# Shaping a minibinder for malonic semialdehyde reductase

The target is malonic semialdehyde reductase from *Streptomyces aurantiogriseus*.

Target sequence: MLFVRTREGKERLVRHLDEGNRAKTLSAPAVAILAYDVDFHEQMPTVFPARGEMLRAAFADQTEKRESLAVYNSALQTGVFLLAVRAAGLAAGPMAGFDRAGVDGEFFSGTSWRSHLVVNIGHPGADPWFPRLPRVPVEDAIAYA

Starting binder: SFAELAKDLGSDKIYRVLGKAYQADRMEFLRLLASAKSDEEVAERARRFVQKLVDEVEEEDAQ

Predicted starting complex, target first:
Amino acid sequence: MLFVRTREGKERLVRHLDEGNRAKTLSAPAVAILAYDVDFHEQMPTVFPARGEMLRAAFADQTEKRESLAVYNSALQTGVFLLAVRAAGLAAGPMAGFDRAGVDGEFFSGTSWRSHLVVNIGHPGADPWFPRLPRVPVEDAIAYA
Amino acid sequence: SFAELAKDLGSDKIYRVLGKAYQADRMEFLRLLASAKSDEEVAERARRFVQKLVDEVEEEDAQ
């Protein structure tokens, strides 16, 4: 992940955000760009010494599977991160409305990192709590077996 | 305290703590919360999990 804490860094970032996300991002004290690593298998020998070489080799030619798994795990990591921000007494404003290729080219060029979420971090009581958007009715979102 | 660290968003310490949270064993964290027996226990377990990350950063700074 990458923390954007300077005005210059935020100005570089907001060019790649949807229009509605730009002003609040410029005004946020800090911004986190959450990313996943498409080459996570290269860390397997370090994090799993006993089976790490086998796992690295098993994923080596599985590019689509690696990307799918990295995105899935990154979404779970994001949940923990957002809870940690809230547990710190800070406000978190997650945003998915941005040009991923643009952000990756700006901040992650030449790396195996790919952006998936941008999170504004600030103090609670700043008045940018968004109105709650409509949701799918619960009876259309659940099933029983 | 974590609340004291959060008051200084200019300090590198808070971002190191949040970075560790992003690297955390998310399945361990989710199982820890899911096994809680009350709403109060859920909140206490979440705070203790984050406090462990604070303690790690403070230990690193002491070395």
């Amino acid at each position: 992940m990458l923390f954007v804490r300077t005005r210059e860094g935020k100005e570089r970032l907001v060019r790649h955000l949807d229009e509605g996300n730009r002003a609040k991002t410029l005004s946020a004290p800090a911004v986190a760009i959450l990313a996943y690593d498409v080459d996570f298998h290269e860390q397997m020998p370090t994090v799993f010494p006993a089976r790490g070489e086998m796992l690295r080799a098993a994923f080596a030619d599985q590019t689509e599977k690696r990307e799918s798994l990295a995105v899935y795990n990154s979404a779970l990591q994001t949940g923990v991160f957002l809870l940690a921000v809230r547990a710190a007494g800070l406000a978190a404003g997650p945003m998915a409305g941005f040009d991923r290729a643009g952000v990756d080219g700006e901040f992650f060029s030449g790396t195996s990192w790919r952006s998936h979420l941008v999170v504004n971090i600030g103090h609670p009581g700043a008045d940018p709590w968004f109105p709650r958007l409509p949701r799918v009715p619960v009876e259309d979102a659940i099933a029983y077996a | 305290s974590f609340a004291e660290l959060a008051k200084d968003l200019g300090s590198d310490k808070i971002y190191r703590v949040l970075g560790k949270a992003y690297q955390a064993d998310r399945m361990e964290f989710l199982r820890l919360l899911a096994s809680a027996k009350s709403d109060e226990e859920v909140a206490e377990r979440a705070r203790r999990f984050v406090q462990k990350l604070v303690d790690e950063v403070e230990e690193e700074d002491a070395q």

Every structure and binding outcome here is computed rather than measured.

## Ala6 to Gln and Tyr15 to Trp

Problem: The starting binder has no reliable placement on the target, so we cannot say what its Ala6 (helix 1) or Tyr15 (helix 2) touches. Is complex formation favoured or disfavoured by changing them to Gln and Trp?

Solution: Neither; predicted formation is about the same, and the placement remains uncertain. The starting design stays the running best.

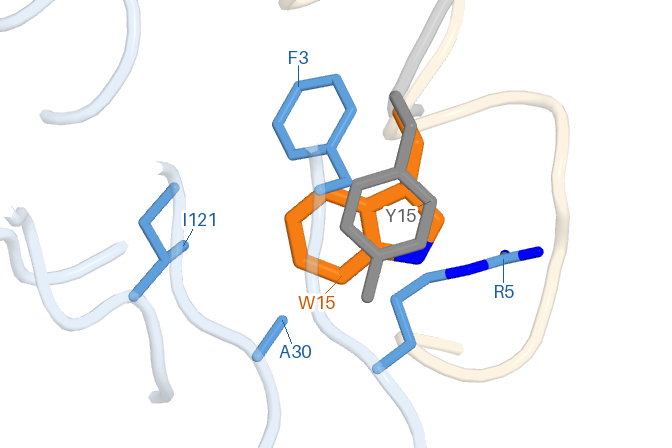
Tyr15 to Trp, with the old side chain gray, the new one orange, and target Phe3, Arg5, Ala30 and Ile121 blue. In every panel, a dashed line is a polar contact in that particular model; only those that persist from model to model count as bonds in the text.

## Phe2 to Val and Gly10 to Gln

Problem: Binder Phe2 (helix 1) and Gly10 (the following loop) likewise have no assignable contacts. Is it true that Val and Gln here would leave binding unaffected?

Solution: No, predicted binding rises, and this variant becomes the running best. It now settles into place, with Val2 against target Ala88 and the Gln10 backbone hydrogen-bonded to target Arg5. Replacing glycine may steady the loop, but either change could be responsible.

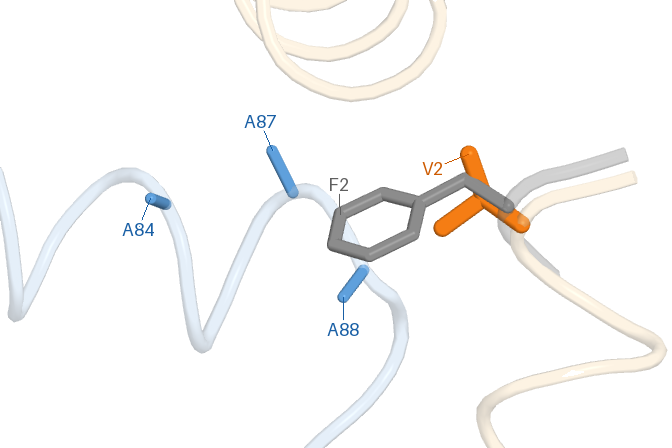
Phe2 to Val, with target Ala84, Ala87 and Ala88.

## Ala21 to Tyr

Problem: Ala21, in binder helix 2, grazes target Val80 and Ala84. Would a Tyr variant lose grip on the target?

Solution: Yes, its predicted grip loosens sharply, and it can no longer be placed reliably. The ring probably finds too little room against the target helix.

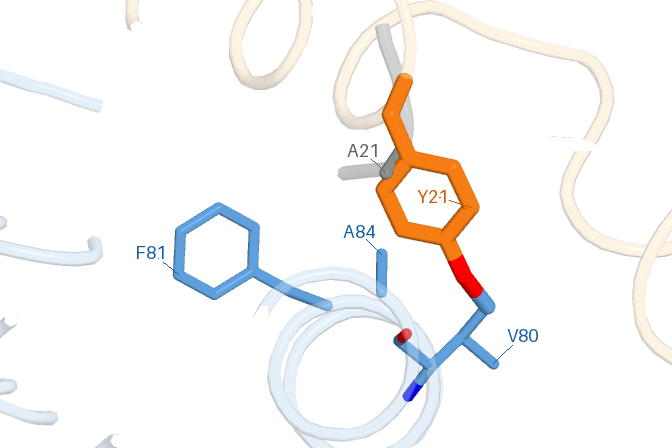
Ala21 to Tyr, with target Val80, Phe81 and Ala84.

## Lys7 to Asp

Problem: Lys7, in binder helix 1, just brushes target His123. Is complex formation favoured or disfavoured by reversing its charge with Asp?

Solution: Neither; modelled formation hardly moves, so Lys7 stays. Asp7 also only brushes His123, suggesting that charge matters little here. Elsewhere, binder Leu18 gains contact with target Phe3, while Gln10 loses its bond to target Arg5.

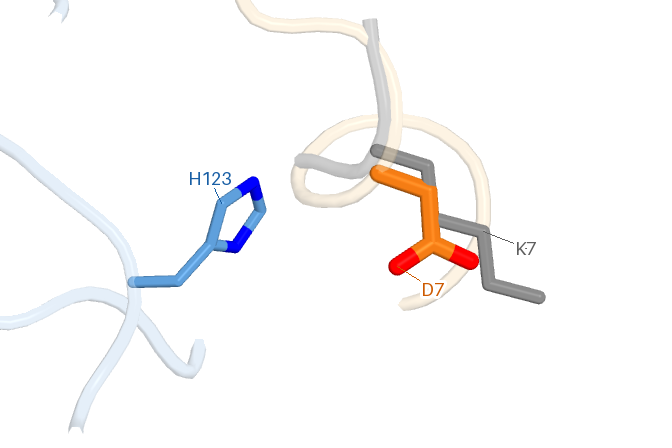
Lys7 to Asp, with target His123.

## Ala21 to Arg

Problem: Recall binder Ala21's light contact with target Val80 and Ala84. Is it true that a flexible Arg would leave binding unaffected?

Solution: No, predicted binding drops steeply, leaving no dependable placement. A long, charged side chain probably suits this close, nonpolar surface poorly.

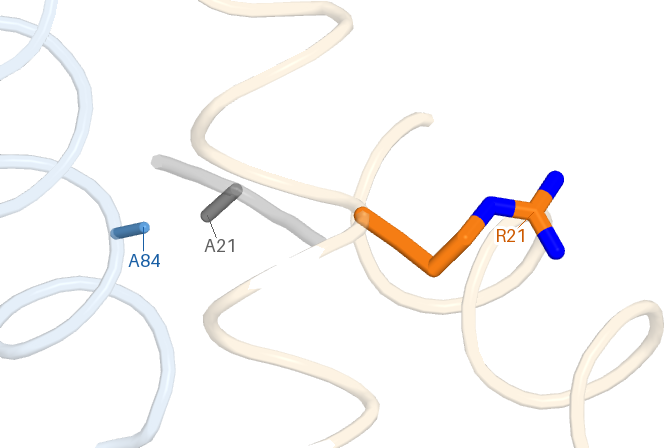
Ala21 to Arg, laid onto the earlier design's pose, with target Ala84.

## Ala21 to Gln

Problem: Gln is shorter than Arg and uncharged. If it replaced binder Ala21 beside target Val80 and Ala84, would the variant lose grip?

Solution: Yes, its computed grip loosens greatly, and its position becomes uncertain. Charge alone cannot explain the losses here; bulk is the likelier common cause.

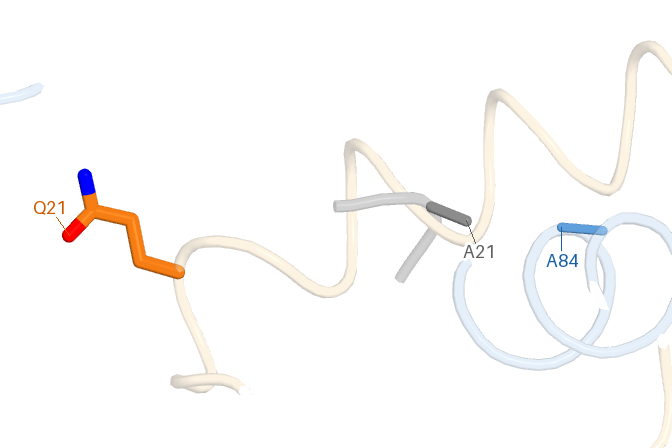
Ala21 to Gln, laid onto the earlier design's pose, with target Ala84.

## Val2 to Leu

Problem: Binder Val2 rests on target Ala88. Is complex formation favoured or disfavoured by lengthening it to Leu?

Solution: Neither; predicted formation is essentially unchanged, and Val2 stays. Leu2 meets the same Ala88, and binder Leu9 picks up target Gly122. Either aliphatic side chain seems adequate.

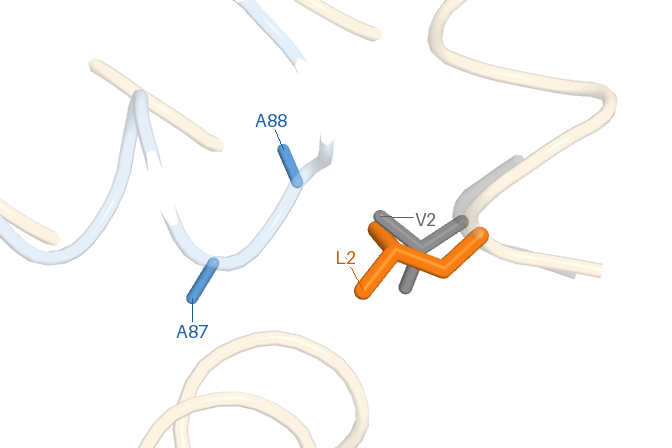
Val2 to Leu, with target Ala87 and Ala88.

## Leu9 to Thr and Ala21 to Leu

Problem: Binder Leu9, in a loop, lies against target Pro29, Leu90 and His123, while Ala21 skims target Val80 and Ala84. Is it true that Thr9 with Leu21 would leave binding unaffected?

Solution: No, predicted binding drops, and no trustworthy placement emerges. Lost nonpolar contact at position 9 and crowding at 21 are both plausible, and we cannot separate them.

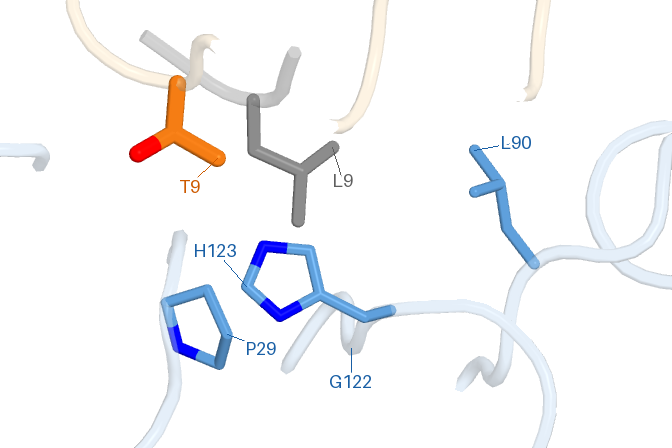
Leu9 to Thr, with target Pro29, Leu90, Gly122 and His123.

## Leu9 to Ile and Ala46 to Met

Problem: Binder Leu9 contacts target Pro29, Leu90 and His123, and Ala46, in helix 4, scarcely reaches target Ala87. Would a variant with Ile9 and Met46 lose grip?

Solution: No, its modelled grip stays about the same, and neither change is kept. Ile9 meets target Pro29, Ile121 and Gly122, Met46 meets target Leu83 and Ala87, and binder Val50 also reaches Ala87. Added contacts need not improve a prediction.

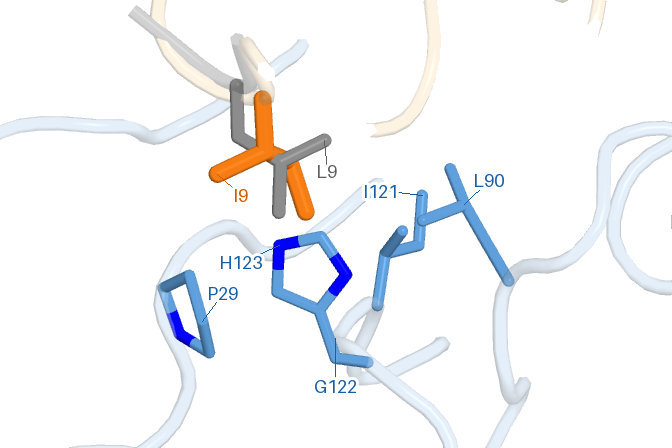
Leu9 to Ile, with target Pro29, Leu90, Ile121, Gly122 and His123.

## Leu9 to His and Ala24 to Ile

Problem: Binder Leu9 still sits against target Pro29, Leu90 and His123, while Ala24, in the next loop, grazes target Val80. Is complex formation favoured or disfavoured by His9 with Ile24?

Solution: Disfavoured, in the prediction, and the placement becomes unreliable. The polar ring may suit its neighbours poorly, or Ile24 may crowd the target helix; neither change is tested alone.

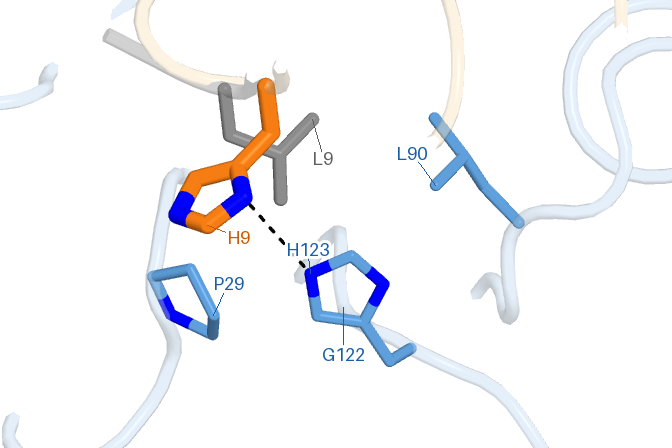
Leu9 to His, with target Pro29, Leu90, Gly122 and His123.

## Leu18 to Ile

Problem: Leu18, in binder helix 2, nestles against target Phe81 and Val85. Is it true that its isomer Ile would leave binding unaffected?

Solution: No, computed binding drops, with no settled placement. Ile branches closer to the backbone, so this patch probably depends on shape as well as hydrophobicity.

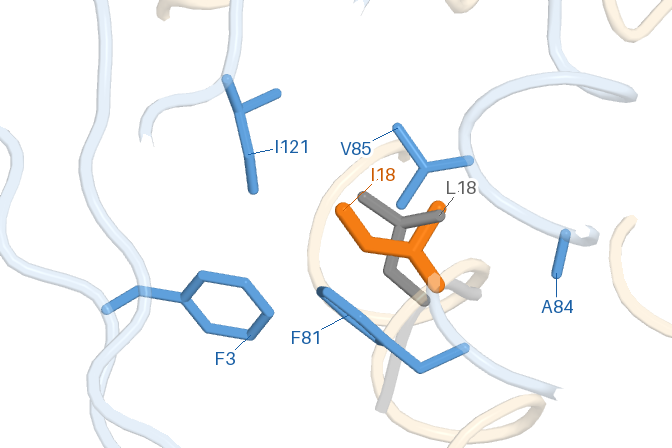
Leu18 to Ile, with target Phe3, Phe81, Ala84, Val85 and Ile121.

## Arg26 to Pro

Problem: Arg26, in binder helix 3, hydrogen-bonds to target Asn73 and leans on target Leu76. Would a Pro variant lose grip?

Solution: No, its predicted grip tightens, making it the running best. Pro26 lies against target Leu76 and Gln77, although the Asn73 bond and binder Gln10's bond to target Arg5 disappear. Proline often suits the start of a helix, and its rigid ring may steady this contact.

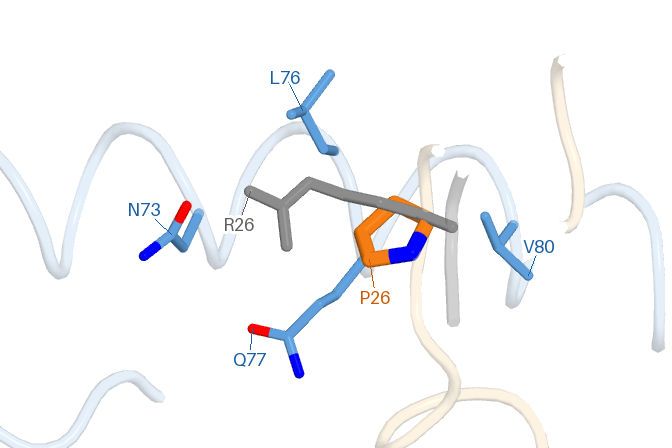
Arg26 to Pro, with target Asn73, Leu76, Gln77 and Val80.

## Gly19 to Ala

Problem: Gly19, in binder helix 2, makes glancing contact with target Met1 and Phe3. Is complex formation favoured or disfavoured by Ala?

Solution: Neither; predicted formation is much the same, so Gly19 stays. Ala19 touches the same residues just as lightly. Binder Gln10 regains its bond to target Arg5 and binder Tyr22 meets target Thr78, without evident benefit.

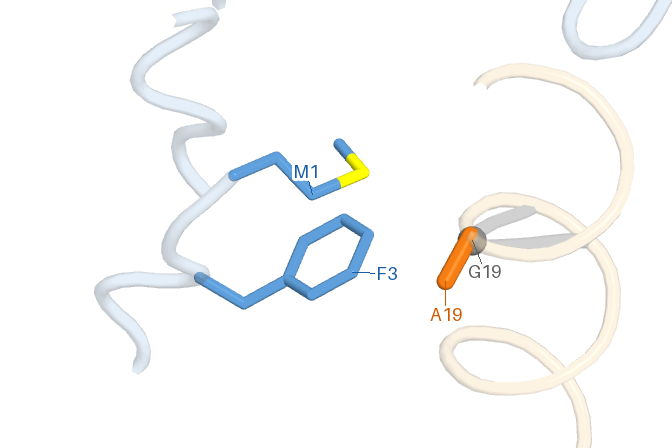
Gly19 to Ala, with target Met1 and Phe3.

## Ala21 to Met

Problem: Binder Ala21 still skims target Val80 and Ala84. Is it true that a pliable, nonpolar Met would leave binding unaffected?

Solution: No, predicted binding drops, so Ala21 stays. Met21 does settle against target Phe81, Ala84 and Val85, but target Val80 trades binder Phe49 for Leu30. This suggests that the binder shifts unfavourably to make room.

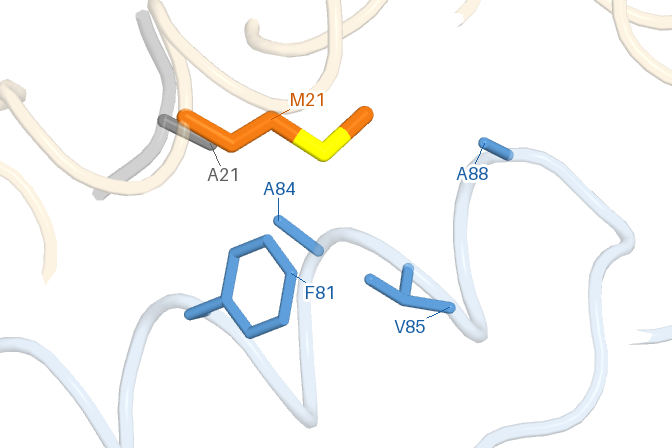
Ala21 to Met, with target Phe81, Ala84, Val85 and Ala88.

## Ala6 to Ser and Gln23 to Met

Problem: Binder Ala6 rests on target Leu90, and Gln23, in helix 2, brushes target Gln77. Would a variant with Ser6 and Met23 lose grip?

Solution: No, its expected grip stays about level, and neither change is kept. Ser6 retains the Leu90 contact and hydrogen-bonds to the backbone of target Ala88, while Met23 only brushes Gln77. The new bond may merely replace one to water.

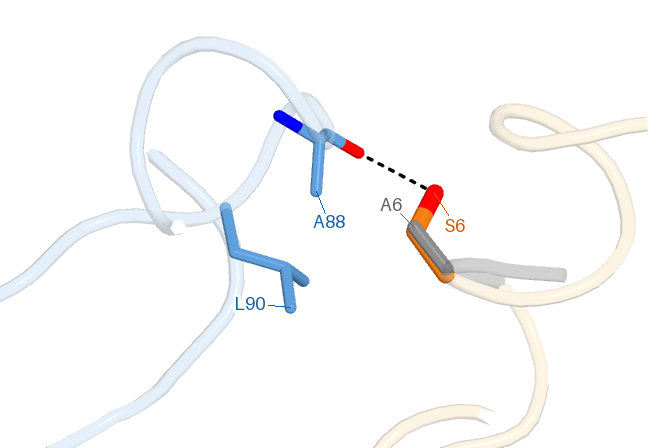
Ala6 to Ser, with target Ala88 and Leu90.

## Tyr15 to Leu and Leu30 to Tyr

Problem: Binder Tyr15 lies against target Phe3, Arg5 and Ala30, while Leu30, in binder helix 3, has no consistent target partner. Is complex formation favoured or disfavoured by Leu15 with Tyr30?

Solution: Strongly favoured, in the prediction, and both changes enter the running best. Tyr30 covers target Leu76, Gly79 and Val80 and hydrogen-bonds to the backbones of Leu76 and Val80. Leu15 keeps the Phe3 and Arg5 contacts. Binder Leu9 gains target Ile121, Gln10 touches and bonds to target Arg5, and Ile14 loses target Leu90. Lacking a side chain, Gly79 plausibly leaves room for the ring, but the credit belongs to the pair of changes.

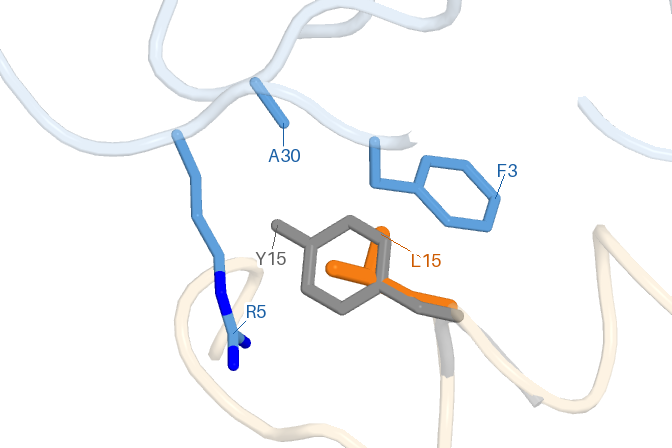
Tyr15 to Leu, with target Phe3, Arg5 and Ala30.

## Leu9 to Val

Problem: Binder Leu9 now contacts target Pro29, Leu90, Ile121, Gly122 and His123. Is it true that shortening it to Val would leave binding unaffected?

Solution: No, predicted binding rises, giving a new running best. Val9 keeps all those partners except Leu90. The backbone of binder Lys7 now hydrogen-bonds to target His123, and Gln10 meets target Pro29 and bonds to the backbone of target Arg5, although binder Leu15 loses Arg5. A shorter side chain may let the loop sit closer.

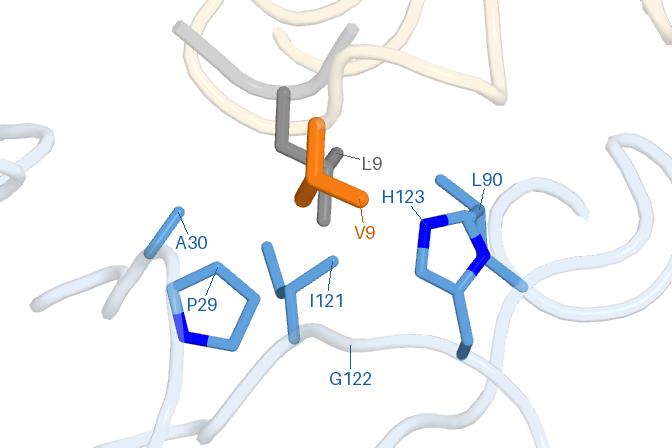
Leu9 to Val, with target Pro29, Ala30, Leu90, Ile121, Gly122 and His123.

## Asp12 to Glu and Val50 to Ile

Problem: Binder Asp12 (helix 2) forms a salt bridge with target Arg5, and Val50 (helix 4) rests on target Ala84, Ala87 and Ala88. Would a variant with Glu12 and Ile50 lose grip?

Solution: Yes, its modelled grip loosens, and neither change is kept. Both residues retain their partners, and Glu12 also leans on Arg5, but binder Gln10 stops packing against that arginine. Either larger side chain might disturb a close fit.

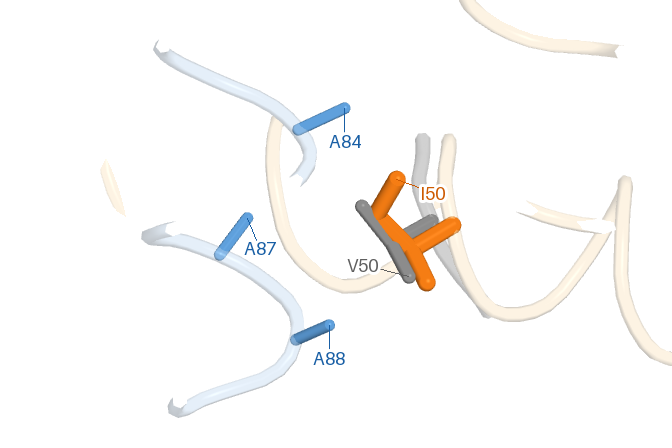
Val50 to Ile, with target Ala84, Ala87 and Ala88.

## What this target wants from a binder

The overall best carries Phe2 to Val, Leu9 to Val, Gly10 to Gln, Tyr15 to Leu, Arg26 to Pro and Leu30 to Tyr. It is predicted to bind far better than the starting design, with a confidently modelled interface.

Final binder: SVAELAKDVQSDKILRVLGKAYQADPMEFYRLLASAKSDEEVAERARRFVQKLVDEVEEEDAQ

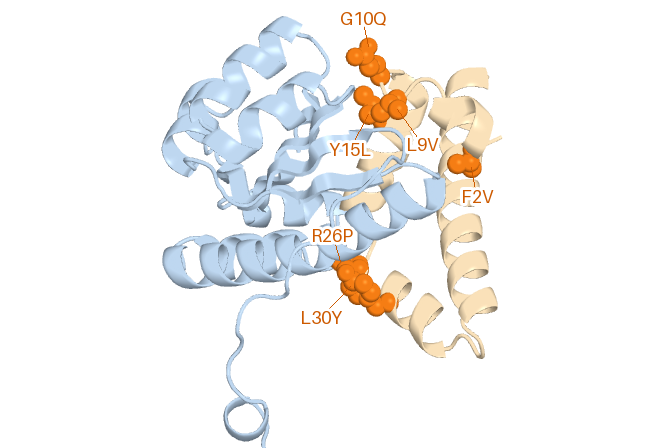
The final complex, with the target pale blue, the binder pale orange and side chains that differ from the start as orange spheres.

The predictions favour a largely nonpolar face along the target helix from Leu76 to Ala88. The binder supplies compact side chains at Val2, Pro26 and Val50, a leucine at 18, and aromatic rings at Phe29, Tyr30 and Phe49, with Tyr30 also bonding to the target backbone. Binder Tyr22, never varied, contacts target Met1, Leu34, Gln77, Thr78 and Phe81 and hydrogen-bonds with target Ala35, Ser74, Gln77 and His116.

At the target's loops, they favour a short, nonpolar binder Val9 near target Pro29 and His123, with polar Gln10 and acidic Asp12 engaging target Arg5. Nearby, binder Ala6 and Leu15 offer nonpolar contact to target Leu90 and Phe3, respectively.

Above all, the predictions favour keeping binder position 21 small, since every variant that enlarges it fares worse. They also argue against Ile18 and, as pairs, against His9 with Ile24 and Glu12 with Ile50. A close fit appears to count for more here than added bulk.